Student: The target is Group-specific protein, with this sequence: MIPAQVQVSIDEKAVQKFIEGELEKQINQQLLLVDINKLSELTCMSVRYLEEEILRDPRIRVHERKKNRKRWWLAQPTFKAIEEIVSEW

The starting antibody Fv is: VH: QVKLVQSGAEVKKPGASVKVSCKASGYTSTHYVIAWVRQAPGQGLEWIGEILPSTGVTNYAQKFQGRATMTADTSTSTVYMELSSLRSEDTAVYYCARGYHRKHPGYVWGQGTTVTVSS VL: DIQMTQSPSSLSASVGDRVTITCQASQDIRYYLNWYQQKPGKAPKLLIYYASNLESGVPSRFSGSGSGTDYTFTISSLQPEDIATYYCQQDYSSPATFGGGTKVEIK

Predicted complex (target, then binder):
């Protein structure tokens, strides 16, 4: 999904960047599902690390959903569970 | 050493409900799922669902969605599975199991609870 | 749901024979496959996890191998106490489905 174009008519790159940042924040807060690639992007963890160290934790596994042989996770509770796991580092 | 102890055998009539308990001991963490699996006489193993006791989050096999309800009481380390609208084909041994953990994959099984549904 | 096709459904072999049981998953399960032994009237017992790892206390005559969709369980030298039904289970995603089982008997 492409972020909405910020409506800035007068010399307002700084205003445009601020609005684009707020729109991306709201879009991410509305995510319902994430796949492995989006999780890798959002966490800065490799796909291999996620598979081996994160996604097998029961707190995350219970939020896994599967369709057409592709795995998805419920976004909000998965993010919360990842925060819990990382806080134990 | 994880140990799971289940409630005793039940005899029920069609249309009734049954609630089986599963008490866990030897756990050092609440980060396990508890799964429920049943086995009809002479048949294989059938996965019913799972619960993460620390949050109460559940997943059910589609066949049992709407009939099975799993709950957890963390203060007593006990999980419950309730199956409603019983039919004779629900006659089976019902097992709870500690489900996947990254460091100890594979199920650790309770002793089983026999549920008989007969008219 | 991932379907697990286990073969054969039953077999009969002599003491000392090599026994092989196979499991095929309907999709790649990335080694998340367990093997269980179940004797009559007892709960299943974990023998092999993550396709090839032997559970503590399990005799070394039991082994597992495979990858992707195809997995194999082997008893290198069948013993009388190995009479049981054996099940595979994928633990890749929920529901964590089981194979149909293989009943092993002595000739």
């Amino acid at each position: 999904m492409i972020p909405a174009q910020v409506q800035v008519s007068i010399d307002e790159k700084a205003v445009q960047k601020f609005i684009e940042g707020e729109l991306e924040k709201q879009i991410n807060q509305q995510l319902l599902l994430v796949d492995i690639n989006k999780l890798s992007e959002l966490t800065c963890m490799s796909v291999r690390y996620l598979e081996e160290e994160i996604l097998r934790d029961p707190r995350i596994r219970v939020h896994e959903r599967k369709k057409n042989r592709k795995r998805w996770w419920l976004a909000q509770p998965t993010f919360k569970a990842i925060e819990e796991i990382v806080s134990e580092w | 050493q994880v140990k799971l102890v289940q409630s005793g055998a039940e005899v029920k009539k069609p249309g009734a409900s049954v609630k089986v308990s599963c008490k866990a001991s030897g756990y050092t963490s609440t980060h396990y799922v508890i799964a429920w699996v049943r086995q009809a006489p002479g048949q294989g193993l059938e996965w019913i669902g799972e619960i993460l006791p620390s949050t109460g989050v559940t997943n059910y096999a589609q066949k049992f969605q709407g009939r099975a309800t799993m709950t957890a009481d963390t203060s007593t380390s006990t999980v419950y599975m309730e199956l409603s609208s019983l039919r004779s084909e629900d006659t089976a041994v019902y097992y709870c199991a500690r489900g996947y953990h990254r460091k100890h994959p594979g199920y650790v099984w309770g002793q089983g609870t026999t549920v008989t549904v007969s008219s | 749901d991932i379907q697990m096709t286990q073969s054969p459904s039953s077999l009969s072999a002599s003491v000392g024979d090599r026994v092989t049981i196979t499991c095929q998953a309907s999709q790649d399960i990335r080694y998340y496959l367990n093997w269980y032994q179940q004797k009559p009237g007892k709960a299943p017992k974990l023998l092999i996890y993550y396709a090839s790892n032997l559970e503590s206390g399990v005799p070394s005559r039991f082994s597992g191998s495979g990858s992707g969709t195809d997995y194999t369980f082997t008893i290198s030298s069948l013993q009388p106490e190995d009479i049981a039904t054996y099940y595979c289970q994928q633990d890749y995603s929920s529901p964590a489905t089981f194979g149909g089982g293989t009943k092993v008997e002595i000739k």

Where do they meet?

Tutor: Mainly around target R56, in a loop, and the helical stretch from P58 to H63, flanked by acidic E51 and E53 and strand residues E64 to K66 and R71. Numbering is sequential along each chain. All structures and outcomes here are computed, so read every effect on binding as a prediction rather than a measurement.

Student: The first step makes three heavy-chain mutations: V to L at position 33, T to A at position 58 and G to N at position 99. What happens?

Tutor: Heavy-chain V33 grazes target P58 and V62, while the other two make no lasting contact. The combination is predicted to be beneficial and is carried forward. Leucine rests against target P58, R61 and V62, alanine brushes V62 and R65, and asparagine stays unengaged. Leucine's longer reach may help, though its contribution is not isolated.

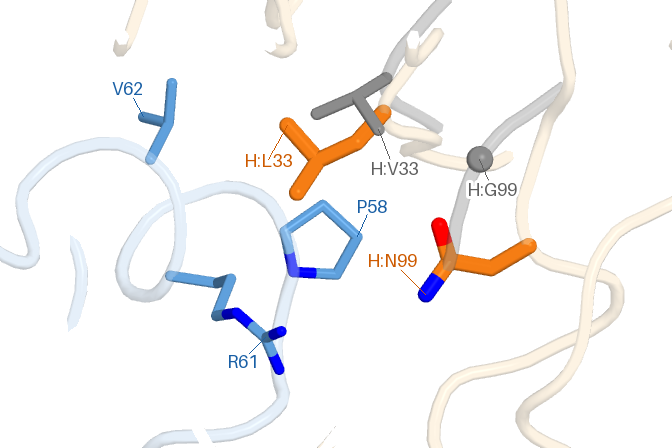
Heavy-chain V to L at position 33 and G to N at position 99, old side chains gray and new orange, with target P58, R61 and V62 blue. These views use one predicted model apiece and draw its polar contacts as dashes; the text goes by what most predictions agree on, which may be fewer bonds.

Student: What about heavy-chain V to N at position 57, with light-chain R to E at position 30 and Y to D at position 32?

Tutor: The valine contacts target V62 and H63, the arginine E51, and the tyrosine R56 and the E51 backbone. This variant is predicted to bind worse and is dropped. Asparagine keeps valine's neighbors, but glutamate faces negative target E51 and aspartate hardly reaches R56. Repulsion and lost aromatic packing may both contribute.

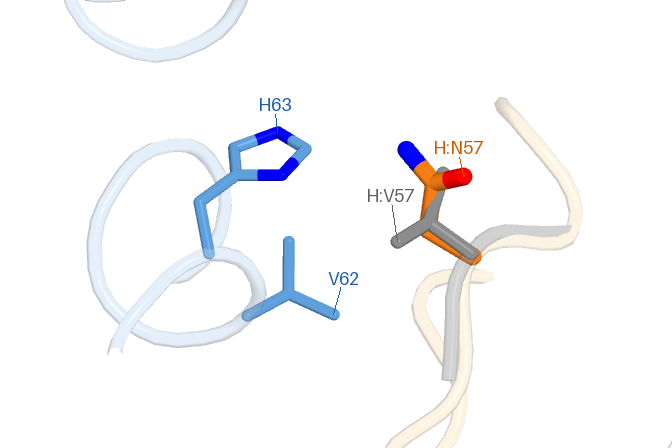
Heavy-chain V to N at position 57, with target V62 and H63.

Student: And light-chain S to K at position 93?

Tutor: This CDR-L3 serine hydrogen-bonds to target E64 and K66 and touches R71. Lysine is expected to reduce affinity sharply. It gains a salt bridge to target E51, but losing both hydrogen bonds and approaching positive R71 probably costs more.

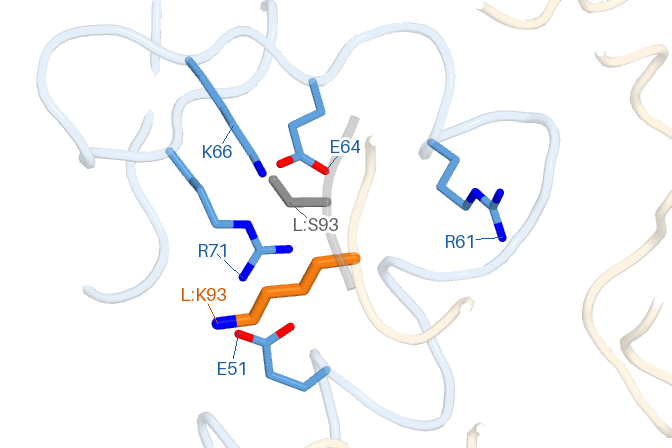
Light-chain S to K at position 93, with target E51, E64, K66 and R71.

Student: Suppose light-chain S to N at position 93 comes with heavy-chain Y to E at position 32 and A to N at position 58?

Tutor: The serine has those same bonds, while the tyrosine skims target P58, and the alanine V62 and R65. The set is predicted to be strongly deleterious. Light-chain N93 merely touches target K66, heavy-chain E32 still skims P58, and heavy-chain N58 disengages. Losing serine's bonds is one possible cause.

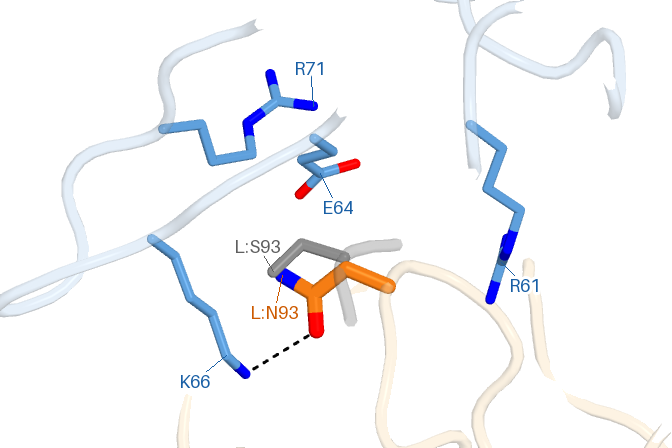
Light-chain S to N at position 93, with target E64, K66 and R71.

Student: How does light-chain S to W at position 94 fare?

Tutor: Serine hydrogen-bonds to target R61 and, through its backbone, E64. Tryptophan is expected to enhance affinity and joins the best design so far. It lies against target R61 and E64 and bonds to the E64 backbone, while heavy-chain E50 gains a salt bridge to R61. The broad ring probably buries more surface.

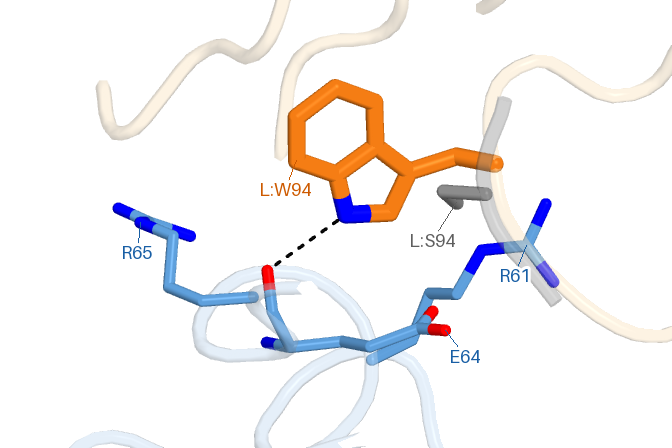
Light-chain S to W at position 94, with target R61, E64 and R65.

Student: What does heavy-chain L to F at position 33 do?

Tutor: Leucine now sits against target P58 and R61. With phenylalanine, the antibody is predicted to bind far worse. The ring adds target V62, but heavy-chain H31 and L52 lose contacts with R59, and heavy-chain E50 loses its salt bridge. The bulk may displace its neighbors.

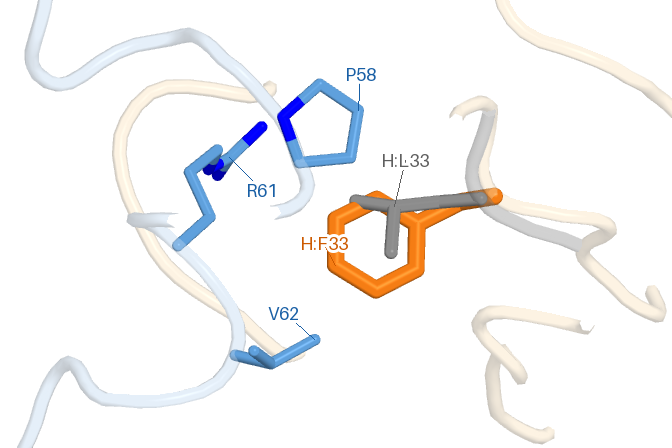
Heavy-chain L to F at position 33, with target P58, R61 and V62.

Student: Next come heavy-chain Y to K at position 32 and L to F at position 52, plus light-chain R to M at position 30. What follows?

Tutor: The tyrosine brushes target P58, the leucine covers P58, R59 and V62, and the arginine meets E51. This step is predicted to be strongly deleterious. No reliable bound arrangement emerges, so contacts cannot explain it.

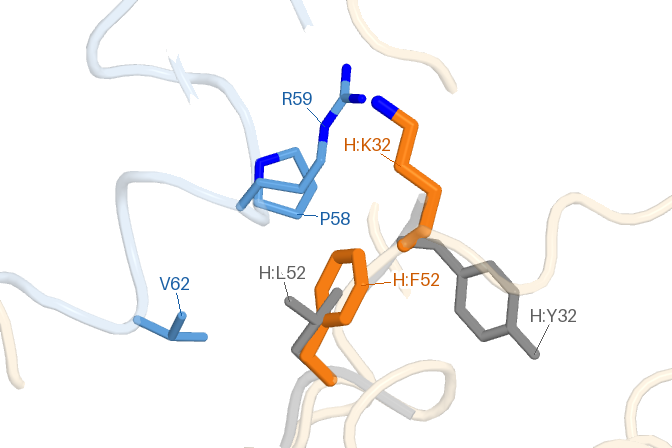
Heavy-chain L to F at position 52 and Y to K at position 32, overlaid on the earlier pose, with target P58, R59 and V62.

Student: What of heavy-chain N to D at position 59, with light-chain D to E at position 91 and S to L at position 93?

Tutor: The asparagine hydrogen-bonds to target R65 and the V62 backbone, the aspartate forms salt bridges with R56 and R61, and the serine bonds to E64 and K66. Together the mutations are expected to reduce affinity greatly. The variant's placement is uncertain, leaving the cause unresolved.

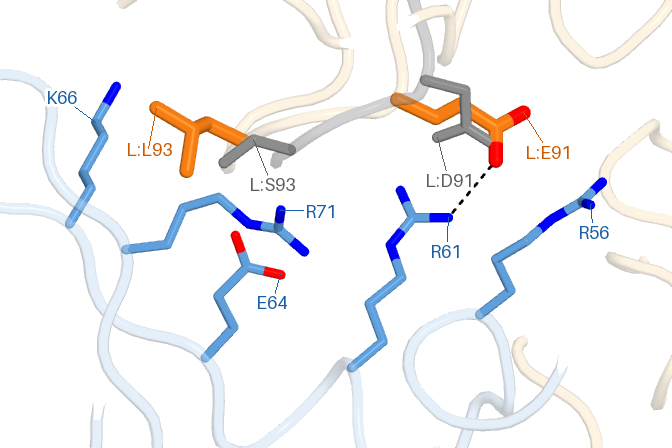
Light-chain D to E at position 91 and S to L at position 93, with target R56, R61, E64 and K66.

Student: And light-chain S to G at position 93?

Tutor: Serine still links target E64 and K66. Removing its side chain is predicted to be deleterious. Glycine only grazes those residues and R61, and light-chain Y92 loses its bond to target E51. The hydroxyl seems to matter beyond small size.

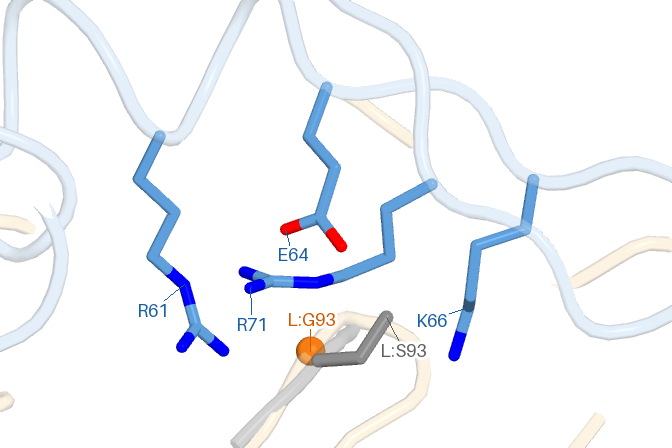
Light-chain S to G at position 93, with target R61, E64 and K66.

Student: How about heavy-chain H to E at position 101?

Tutor: This CDR-H3 histidine has no persistent target contact. The mutation is predicted to be neutral, and histidine stays. Glutamate finds no steady partner either, which probably explains the indifference.

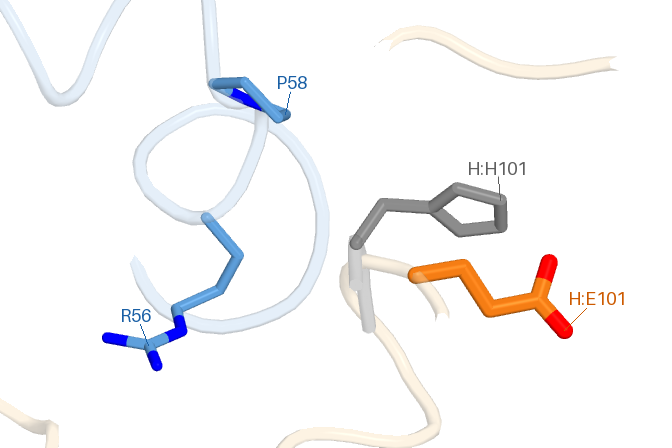
Heavy-chain H to E at position 101, with target R56 and P58.

Student: What happens with light-chain W to I at position 94?

Tutor: Tryptophan covers target R61 and E64. The isoleucine variant is predicted to bind much worse. It still touches target E64 but loses the R61 packing and the bond to E64's backbone, suggesting that the ring's breadth and hydrogen-bond donor are useful.

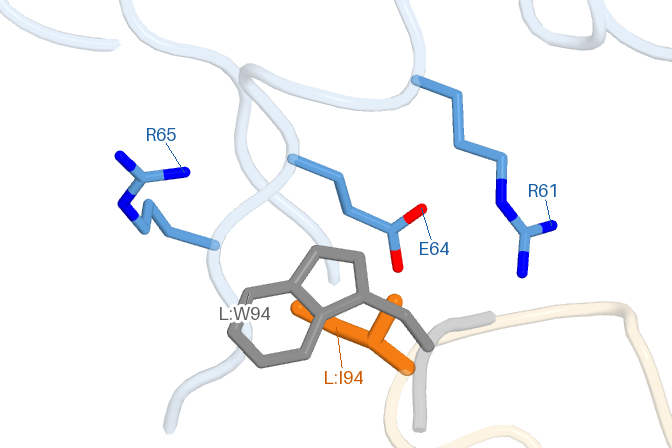
Light-chain W to I at position 94, with target R61, E64 and R65.

Student: And light-chain D to T at position 91?

Tutor: Aspartate holds target R56 and R61 through both its charge and its backbone. Threonine is expected to reduce affinity. The backbone bonds survive, so the missing salt bridges are the likely cost, along with lost contact between light-chain W94 and target R61.

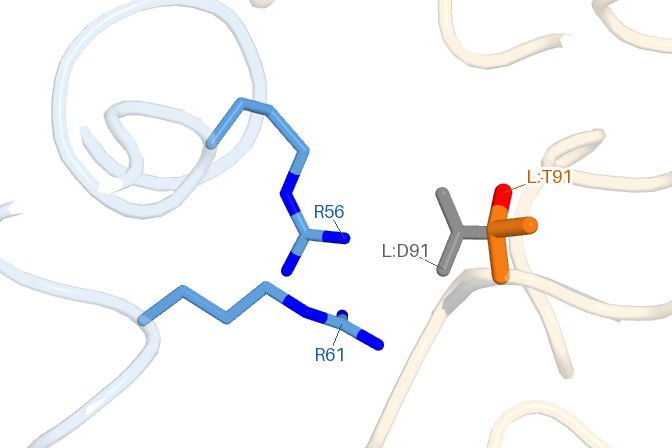
Light-chain D to T at position 91, with target R56 and R61.

Student: What about light-chain D to Y at position 91?

Tutor: The comparison is again with aspartate pairing with both target arginines. Tyrosine is predicted to be strongly deleterious. Of those bonds, only the backbone one to target R61 remains; bulk probably compounds the loss of charge.

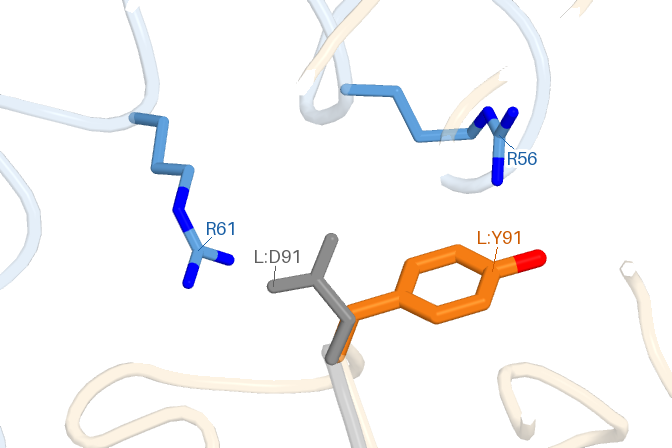
Light-chain D to Y at position 91, with target R56 and R61.

Student: How does heavy-chain L to T at position 52 turn out?

Tutor: This CDR-H2 leucine nestles against target P58, R59 and V62. With threonine, the design is predicted to bind far worse. There is no trustworthy pose to explain why, though a shorter, polar residue may cover that patch poorly.

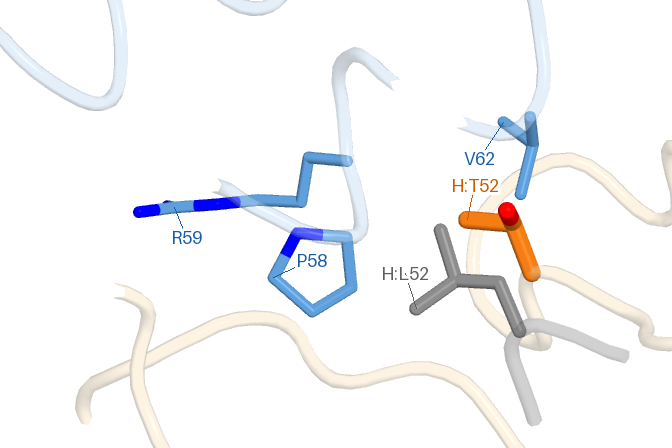
Heavy-chain L to T at position 52, with target P58, R59 and V62.

Student: And light-chain S to L at position 93, on its own?

Tutor: Serine's partners remain target E64 and K66. Leucine is expected to reduce affinity greatly. It touches both, and R71, but its side chain cannot hydrogen-bond, and nearby light-chain contacts with target E51 and R61 disappear. Nonpolar contact seems a poor substitute among these charged residues.

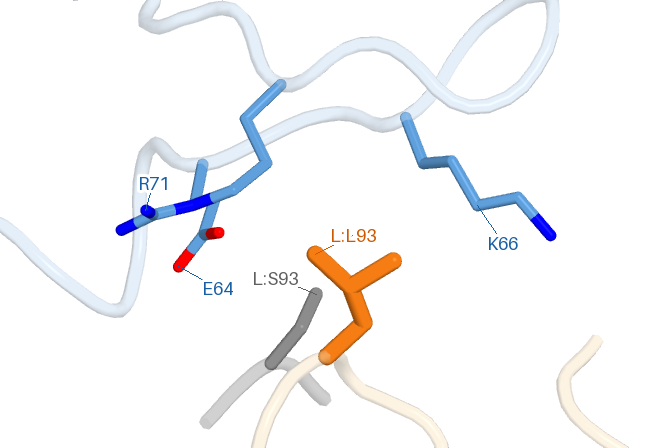
Light-chain S to L at position 93, with target E64, K66 and R71.

Student: What does light-chain D to F at position 91 give?

Tutor: Aspartate offsets the charges of target R56 and R61. Replacing it is predicted to be strongly deleterious. Phenylalanine keeps both backbone bonds and leans on target R56, but that apparently cannot repay the lost salt bridges and disturbed neighboring contacts.

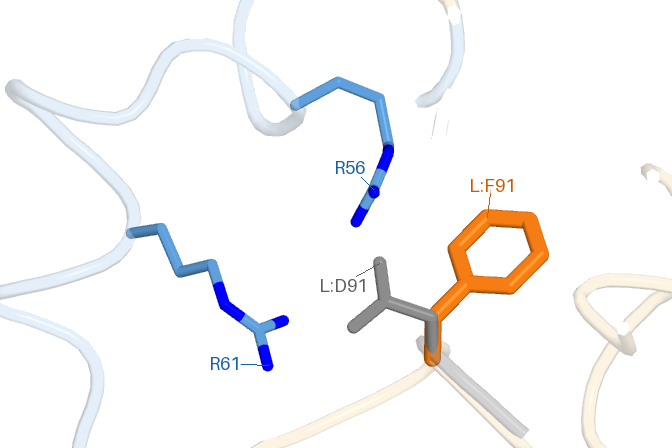
Light-chain D to F at position 91, with target R56 and R61.

Student: And light-chain A to D at position 96?

Tutor: Alanine only just reaches target R61. Aspartate is expected to enhance affinity and is kept. It takes over the salt bridge to target R61 from light-chain D91, which still pairs with R56. Heavy-chain H31 and H101 also gain contacts with target P58 and R56, respectively. Giving each arginine its own aspartate may be the advantage.

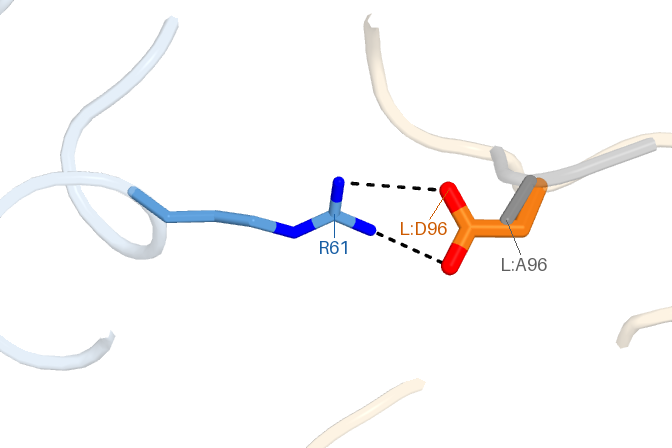
Light-chain A to D at position 96, with target R61.

Student: Which design is best overall?

Tutor: The one carrying heavy-chain L33, A58 and N99 with light-chain W94 and D96. It is predicted to bind far better than the start, with a confidently modeled interface. Its sequence is: VH: QVKLVQSGAEVKKPGASVKVSCKASGYTSTHYLIAWVRQAPGQGLEWIGEILPSTGVANYAQKFQGRATMTADTSTSTVYMELSSLRSEDTAVYYCARNYHRKHPGYVWGQGTTVTVSS VL: DIQMTQSPSSLSASVGDRVTITCQASQDIRYYLNWYQQKPGKAPKLLIYYASNLESGVPSRFSGSGSGTDYTFTISSLQPEDIATYYCQQDYSWPDTFGGGTKVEIK

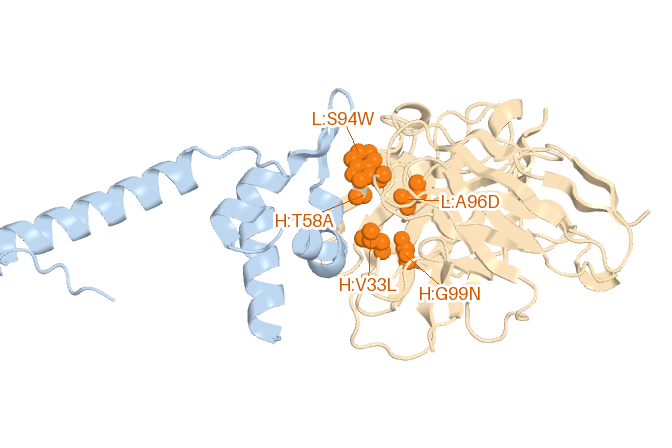
The final complex, target pale blue and binder pale orange, with side chains that differ from the start as orange spheres.

Student: So what does this target want from a binder?

Tutor: The predictions favor acidic partners for target R56 and R61: light-chain D91 and D96, and heavy-chain E50. Along the target strand, they favor a small hydroxyl at light-chain 93 and a broad tryptophan at 94. Against the helical patch around target P58 and V62, medium-sized aliphatic residues fit best, with leucine at heavy-chain 33 and 52. Heavy-chain V57 and N59 and light-chain R30, Y32 and Y92 add contacts, though their individual worth is untested. The predictions argue against neutralizing light-chain 91, enlarging or removing serine's side chain at light-chain 93, trading those leucines for aromatic rings, or shrinking heavy-chain 52 to threonine. More tentatively, avoid placing an acid beside target E51.